# A minibinder against AlkX, mutant by mutant

Our starting design was a 74-residue minibinder that laid two helices against a largely helical surface of its target, the HTH-type transcriptional regulator AlkX C-terminal Actinobacteria domain-containing protein from Mycobacterium riyadhense.

The target: MRNFLTDLDRLIEPLEDPEEMIVEGFVFTQHAARSHRLLQRMIESEPELALPWFTVQGAPIITEATEFLAARVARDADESRSTPELLATAEIVVRLIVSFSLTSKVIIDLDDDESTRTFARRYFVPMLVVPESADTPMKARHPLPT

The starting binder: SIAARLLAQARSVAVQRFKRDVRRLRENGGENGTTFDDVYANTIAFVHELFDGEDEDDKQIVLDALHAAYVALS

Computed backbone of the complex, before any changes:
Amino acid sequence: MRNFLTDLDRLIEPLEDPEEMIVEGFVFTQHAARSHRLLQRMIESEPELALPWFTVQGAPIITEATEFLAARVARDADESRSTPELLATAEIVVRLIVSFSLTSKVIIDLDDDESTRTFARRYFVPMLVVPESADTPMKARHPLPT
Amino acid sequence: SIAARLLAQARSVAVQRFKRDVRRLRENGGENGTTFDDVYANTIAFVHELFDGEDEDDKQIVLDALHAAYVALS
């Protein structure tokens, strides 16, 4: 796999449903992470040299992946591609994906595609799909904070 | 891109591994029968293993950087 982001873009570009885009994008990402022999070999053979890139020096990787995810989620949204809330939410998702790639399965099982889809639908889709009233409530019929 | 950053990281890992092993060789007086050229050859073997089944042009980028480090430290 020479260009993960290009392949991911090809997969998700024809998907019109934001939920389907997120779910199938995550399945592809998990497949790529599990089968990425170069990355796995670096971590297995030289963890002291490889791990800082994902941890203490990981800001550029997280930034680039966060911007990629936020931009794709926002392509079906009307205006701002980078609301602060969308970017923060995308960063959380990216950090979770990195964590799953670095630490073997604990309780959450992402070993098969259907389990991965179920996880993304339950946890990632609600985080990333902007609710109708998230930032610009069209009808605040019941906005009684007290 | 993330792909370019991963390649750069693999390059950095290979070079840093070589430099670390040369440092250890020189601190230990060069003996376990291992020479500077042996350390270089071992690091080349590591790169071949690391890139087994990967893009050959990407592997060559890493091998070239390793060779530059070899020349610089020789």

Along the binder's first helix, Leu6, Ala10 and Val13 covered a hydrophobic patch that included target Leu38, Met42, Leu49 and Trp53, while binder Arg17 and Arg20 paired with target Glu46. The second helix brought Phe46, Leu50 and Phe51 against the target's stretch from Leu38 to Glu46.

Every structure and outcome here was computed, and none was checked by experiment. We compared each mutant with the reference, meaning the best design so far.

## 1. A10K/E54L

Binder Ala10 touched target Leu38 and Met42, and binder Glu54 hydrogen-bonded to that leucine's backbone. A10K/E54L, placed in the reference, shifted predicted binding very unfavorably. No reliable pose emerged. A buried charge or a lost hydrogen bond could have been responsible.

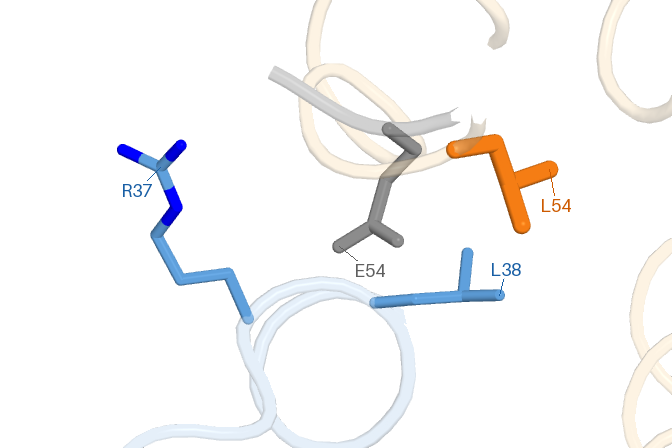
E54L near target Arg37 and Leu38, with the mutant laid onto the reference pose, the old side chain gray, the new one orange and target residues blue. The close-ups each come from a single predicted structure, whose polar contacts are dashed; the text goes by what most predictions agree on, which may be fewer bonds.

## 2. I2R

Binder Ile2 rested against target Glu64 and Ala65, with a backbone hydrogen bond to the glutamate. The effect of I2R on predicted binding, judged against the reference, was a reduction. The arginine touched only target Met1, and binder Gln9 lost its hydrogen bond to target Leu49. Hydrophobic packing here had probably helped seat the helix.

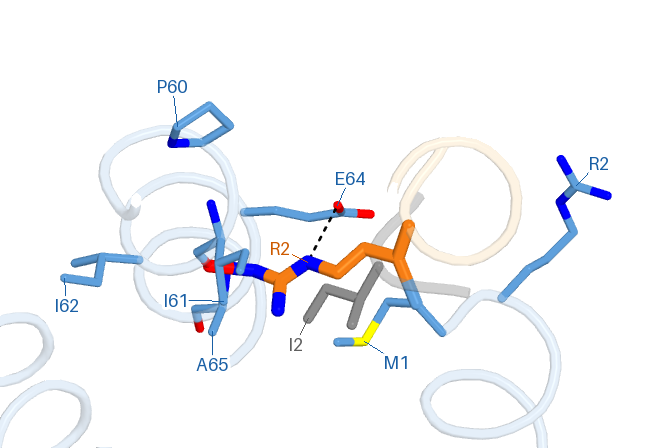
I2R among target residues including Met1, Ile61, Glu64 and Ala65.

## 3. S1Y/F51H

Binder Ser1 just grazed target Glu64, while binder Phe51 leaned on target Leu38. S1Y/F51H left the design a far weaker binder in the prediction. Its placement became uncertain, and this pair alone could not separate added bulk at the tip from added polarity beside the leucine.

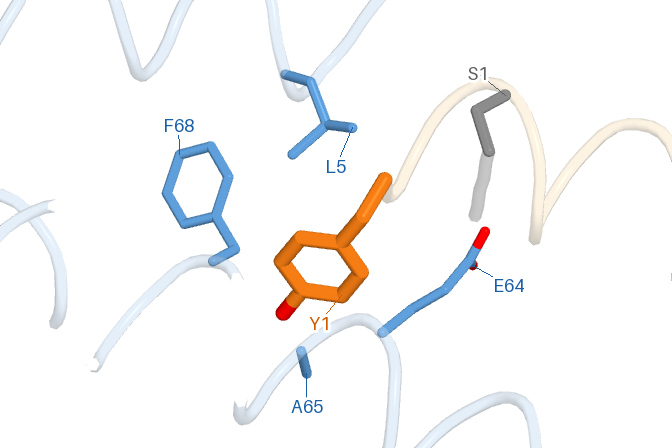
S1Y with target Leu5, Glu64, Ala65 and Phe68.

## 4. S1Y

Next came S1Y alone, replacing the binder serine that brushed target Glu64. Computed against the reference, the outcome was strongly negative for binding. Again there was no dependable pose, so tyrosine sufficed to do the damage, although the serine's faint contact did not explain why.

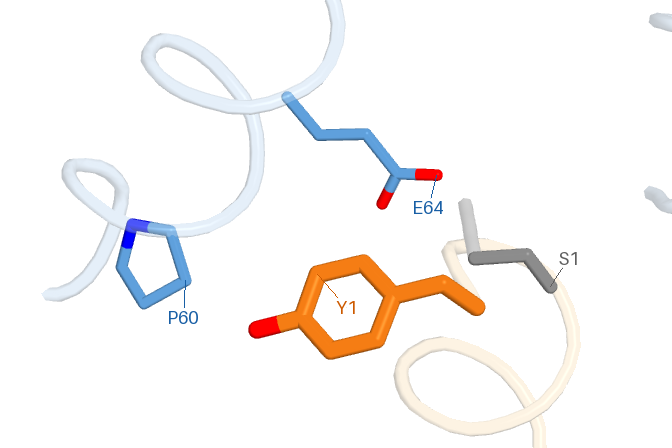
S1Y beside target Pro60 and Glu64.

## 5. F51K

F51K put lysine where the binder's Phe51 ring had met target Leu38. Placed in the reference, it shifted modelled binding sharply for the worse. The complex could not be placed with confidence, plausibly because a charged group made a poor partner for leucine.

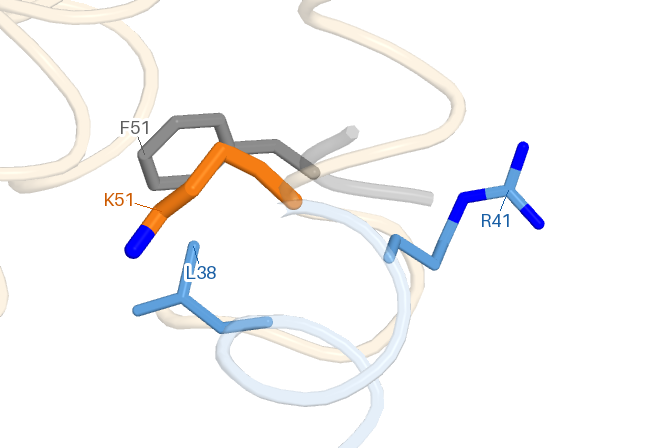
F51K near target Leu38 and Arg41.

## 6. D52Y

Binder Asp52, in a loop, hydrogen-bonded through its backbone to target Arg41. The predicted effect of D52Y on binding was roughly neutral, and the reference stayed. Tyrosine kept the same bond, presumably because a backbone contact asked little of the side chain.

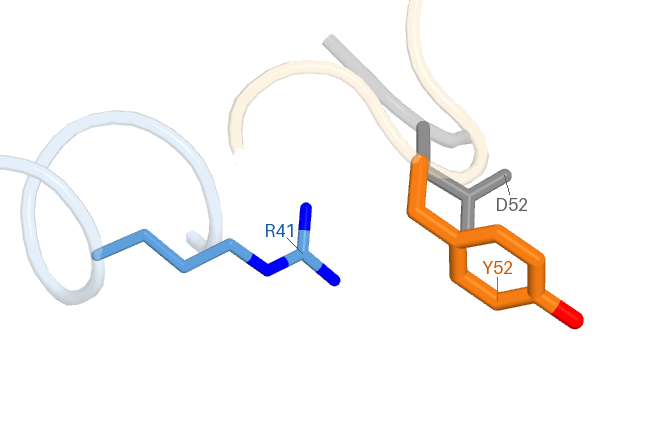
D52Y next to target Arg41.

## 7. F46L

Binder Phe46 lay against target Ser45 and Glu46. F46L left us with a much weaker predicted binder. No trustworthy pose remained. Leucine was still hydrophobic, so the ring's size or flat shape may have been what mattered.

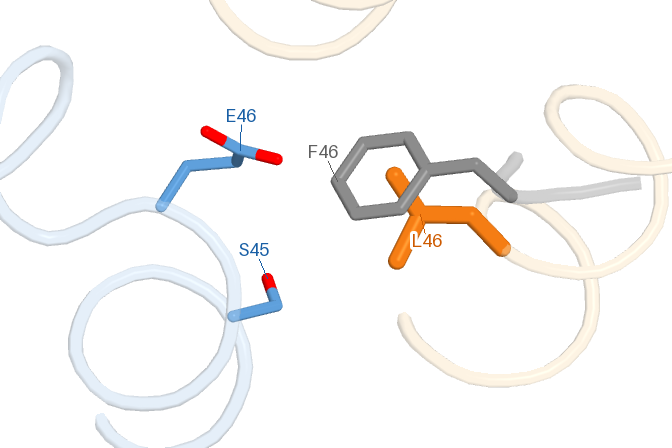
F46L with target Ser45 and Glu46.

## 8. R17Q

Binder Arg17 pressed against target Glu46 and formed a salt bridge with it. When R17Q was computed against the reference, the outcome was heavily negative for binding. The binder found no definite position, suggesting that a shorter, neutral side chain could not replace the charge pairing.

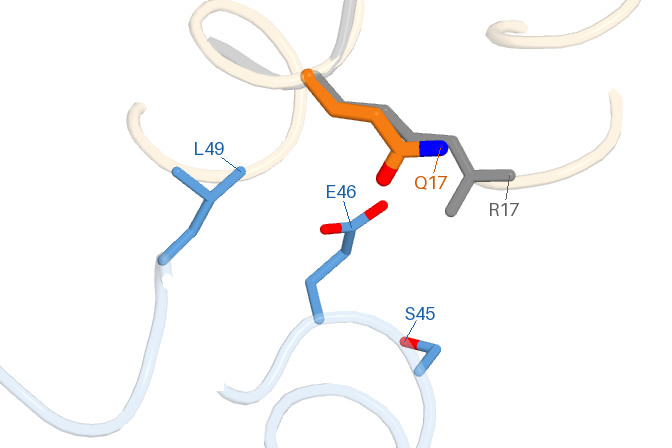
R17Q, laid onto the reference pose, with target Ser45, Glu46 and Leu49.

## 9. I2V/R20E

Binder Ile2 contacted target Glu64 and Ala65, and binder Arg20 formed a salt bridge with target Glu46. In the reference, I2V/R20E shifted expected binding far in the unfavorable direction. The pose was unresolved. Repulsion between glutamates was a natural suspect, but the smaller valine could also have contributed.

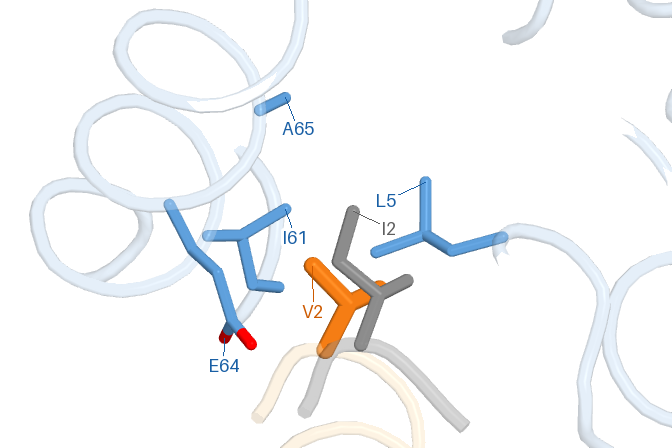
I2V with target Leu5, Ile61, Glu64 and Ala65.

## 10. F46I

F46I brought us back to the binder ring beside target Ser45 and Glu46. Its effect on computed binding was a large reduction. Like leucine, isoleucine gave no convincing complex, strengthening the inference that a branched aliphatic side chain could not stand in for the ring.

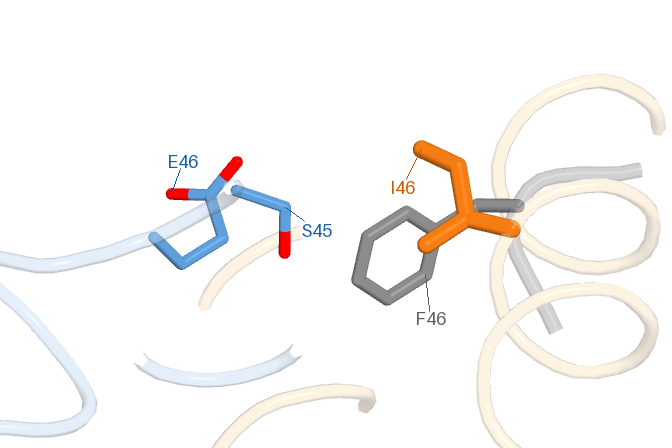
F46I beside target Ser45 and Glu46.

## 11. L6K/F46M

Binder Leu6 nestled among target His36, Leu38, Met42 and Trp53, while binder Phe46 met target Ser45 and Glu46. L6K/F46M left the design far weaker in predicted binding. It had no secure placement. Charge in the hydrophobic patch, loss of the ring, or both might have explained that.

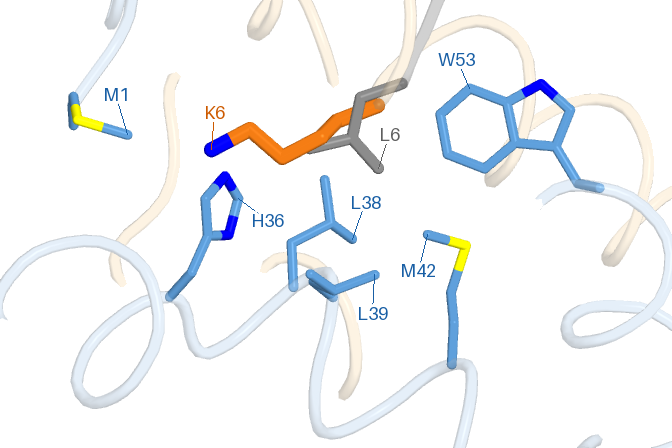
L6K, laid onto the reference pose, among target residues including His36, Leu38, Met42 and Trp53.

## 12. R20Q

R20Q changed only the binder's Arg20, a salt-bridge partner of target Glu46. Computed against the reference, it came out strongly negative for binding. No reliable arrangement appeared, so apparently neither arginine could hold this part of the interface without the other.

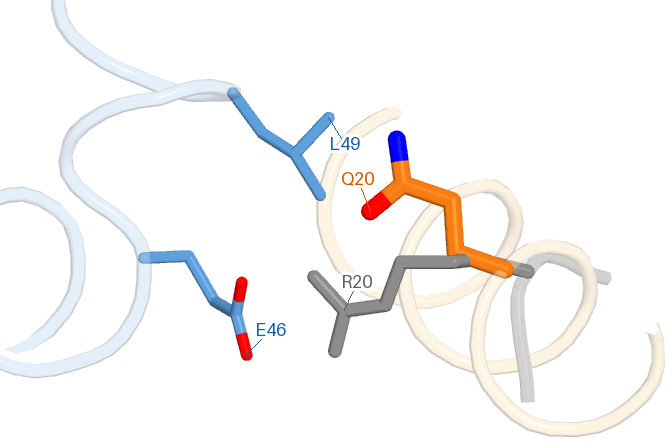
R20Q near target Glu46 and Leu49.

## 13. A10M/Q16W

Binder Ala10 faced target Leu38 and Met42, and binder Gln16 touched target Leu49. Introducing A10M/Q16W into the reference shifted predicted binding very unfavorably. The binding mode became uncertain. Both mutations added bulk, so crowding at either site was possible.

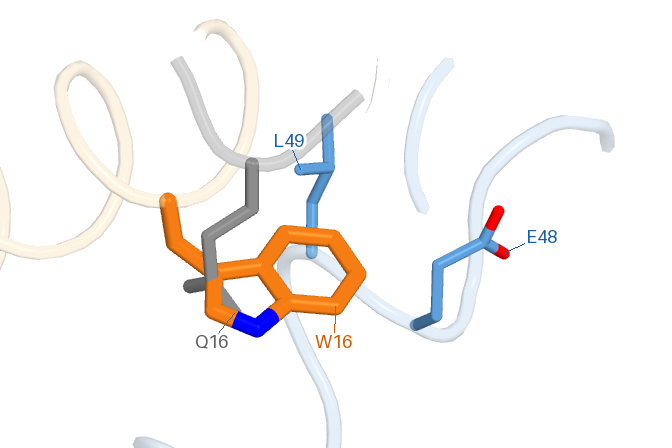
Q16W with target Glu48 and Leu49.

## 14. Q9M

Binder Gln9 hydrogen-bonded to the backbone of target Leu49 and touched target Trp53. The effect of Q9M on predicted binding was a large improvement, and this mutant became the reference.

Methionine gave up the hydrogen bond and reached among target Met42, Ala50, Trp53 and Phe54. Its neighbours adjusted too: binder Ala8 and Ser12 now met target Trp53, while binder Leu6 left target Leu38, Met42 and Trp53. Filling this hydrophobic pocket was probably worth more than a polar bond at its rim.

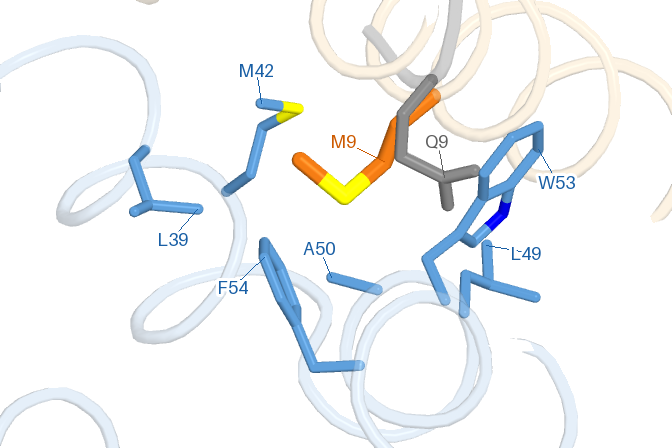
Q9M among target Leu39, Met42, Leu49, Ala50, Trp53 and Phe54.

## 15. L50M/D55L

In the new reference, binder Leu50 touched target Leu38, Arg41 and Met42, and binder Asp55 formed a salt bridge with target Arg2. L50M/D55L left an about equally good predicted binder and was not carried forward.

Met50 stopped packing against target Arg41 but kept its backbone hydrogen bond there, along with the hydrophobic contacts. Leu55 still touched target Arg2, and binder Leu6 picked up target Met1. The lost salt bridge either mattered little or was compensated.

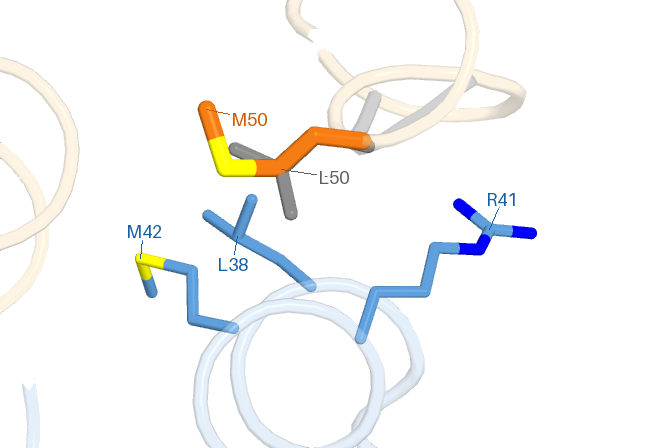
L50M with target Leu38, Arg41 and Met42.

## 16. R5Y/L6I

Binder Arg5 lay along target Trp53, Pro60 and Ile61, and binder Leu6 now touched target Phe54. Computed against the reference, R5Y/L6I was positive for binding, and both mutations joined Q9M in the reference.

Tyr5 kept the arginine's packing partners and added hydrogen bonds to the backbone of target Trp53 and Gln57. Ile6 met target His36 and Leu38. Binder Met9 gained target Leu39, while binder Ile2 lost its packing against target Glu64. Tyrosine's combination of ring and hydroxyl offered a plausible explanation, but neither mutation was tested alone.

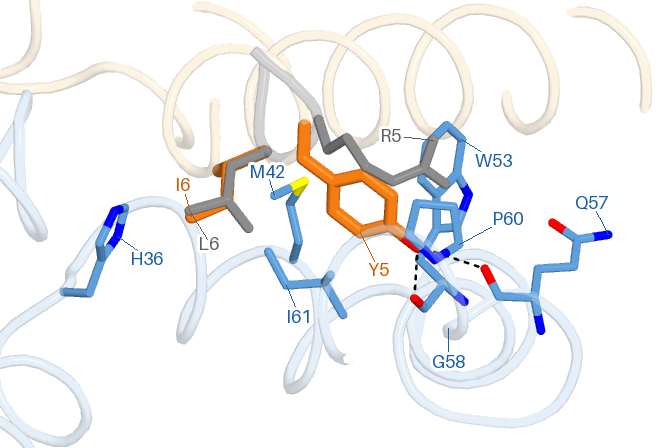
R5Y/L6I among target residues including His36, Trp53, Gln57, Pro60 and Ile61.

## 17. M9L/D52Q

Binder Met9 sat among target Leu39, Met42, Ala50, Trp53 and Phe54, and binder Asp52 made its backbone bond to target Arg41. M9L/D52Q, placed in the reference, left predicted binding about where it was and was not kept.

Leu9 reached the same pocket apart from target Leu39, Gln52 preserved the backbone bond, and binder Ile6 traded target His36 for Phe54. The pocket seemed to accept either hydrophobic side chain.

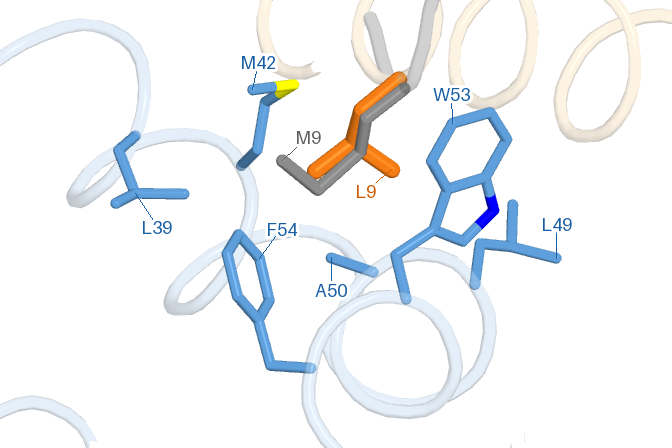
M9L among target Leu39, Met42, Leu49, Ala50, Trp53 and Phe54.

## What this target wanted from a binder

The best design was R5Y/L6I/Q9M, with a confidently modelled interface and far better predicted binding than the start.

Its sequence: SIAAYILAMARSVAVQRFKRDVRRLRENGGENGTTFDDVYANTIAFVHELFDGEDEDDKQIVLDALHAAYVALS

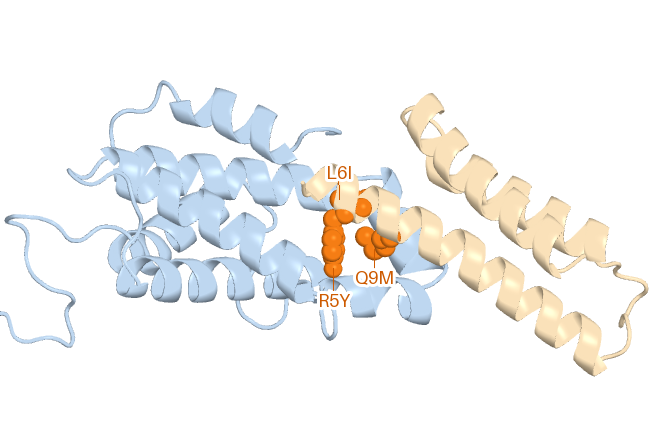
The whole final complex, with the target pale blue, the binder pale orange and the side chains changed by R5Y/L6I/Q9M as orange spheres.

So what did the predictions favor? Most clearly, they favored a hydrophobic side chain at binder position 9, reaching target Met42, Ala50, Trp53 and Phe54. Methionine served, and leucine appeared comparable. Tyr5 and Ile6 were favored as a pair, packing around that pocket, with the tyrosine also bonding to the target's backbone.

They also favored keeping binder Arg17 and Arg20 opposite target Glu46, the binder's Phe46 ring beside target Ser45 and Glu46, binder Phe51 against target Leu38, and a hydrophobic Ile2. Binder position 52, which bonded through its backbone, tolerated change, as did positions 50 and 55 in the one pairing tried.

The predictions argued against neutralizing either arginine, replacing Phe46 with a branched aliphatic residue, putting positive charge at binder position 2 or 51, or placing tyrosine at position 1. Lysine at position 6, larger residues at 10 and 16, and leucine at 54 also called for caution, though that evidence came only from double mutants.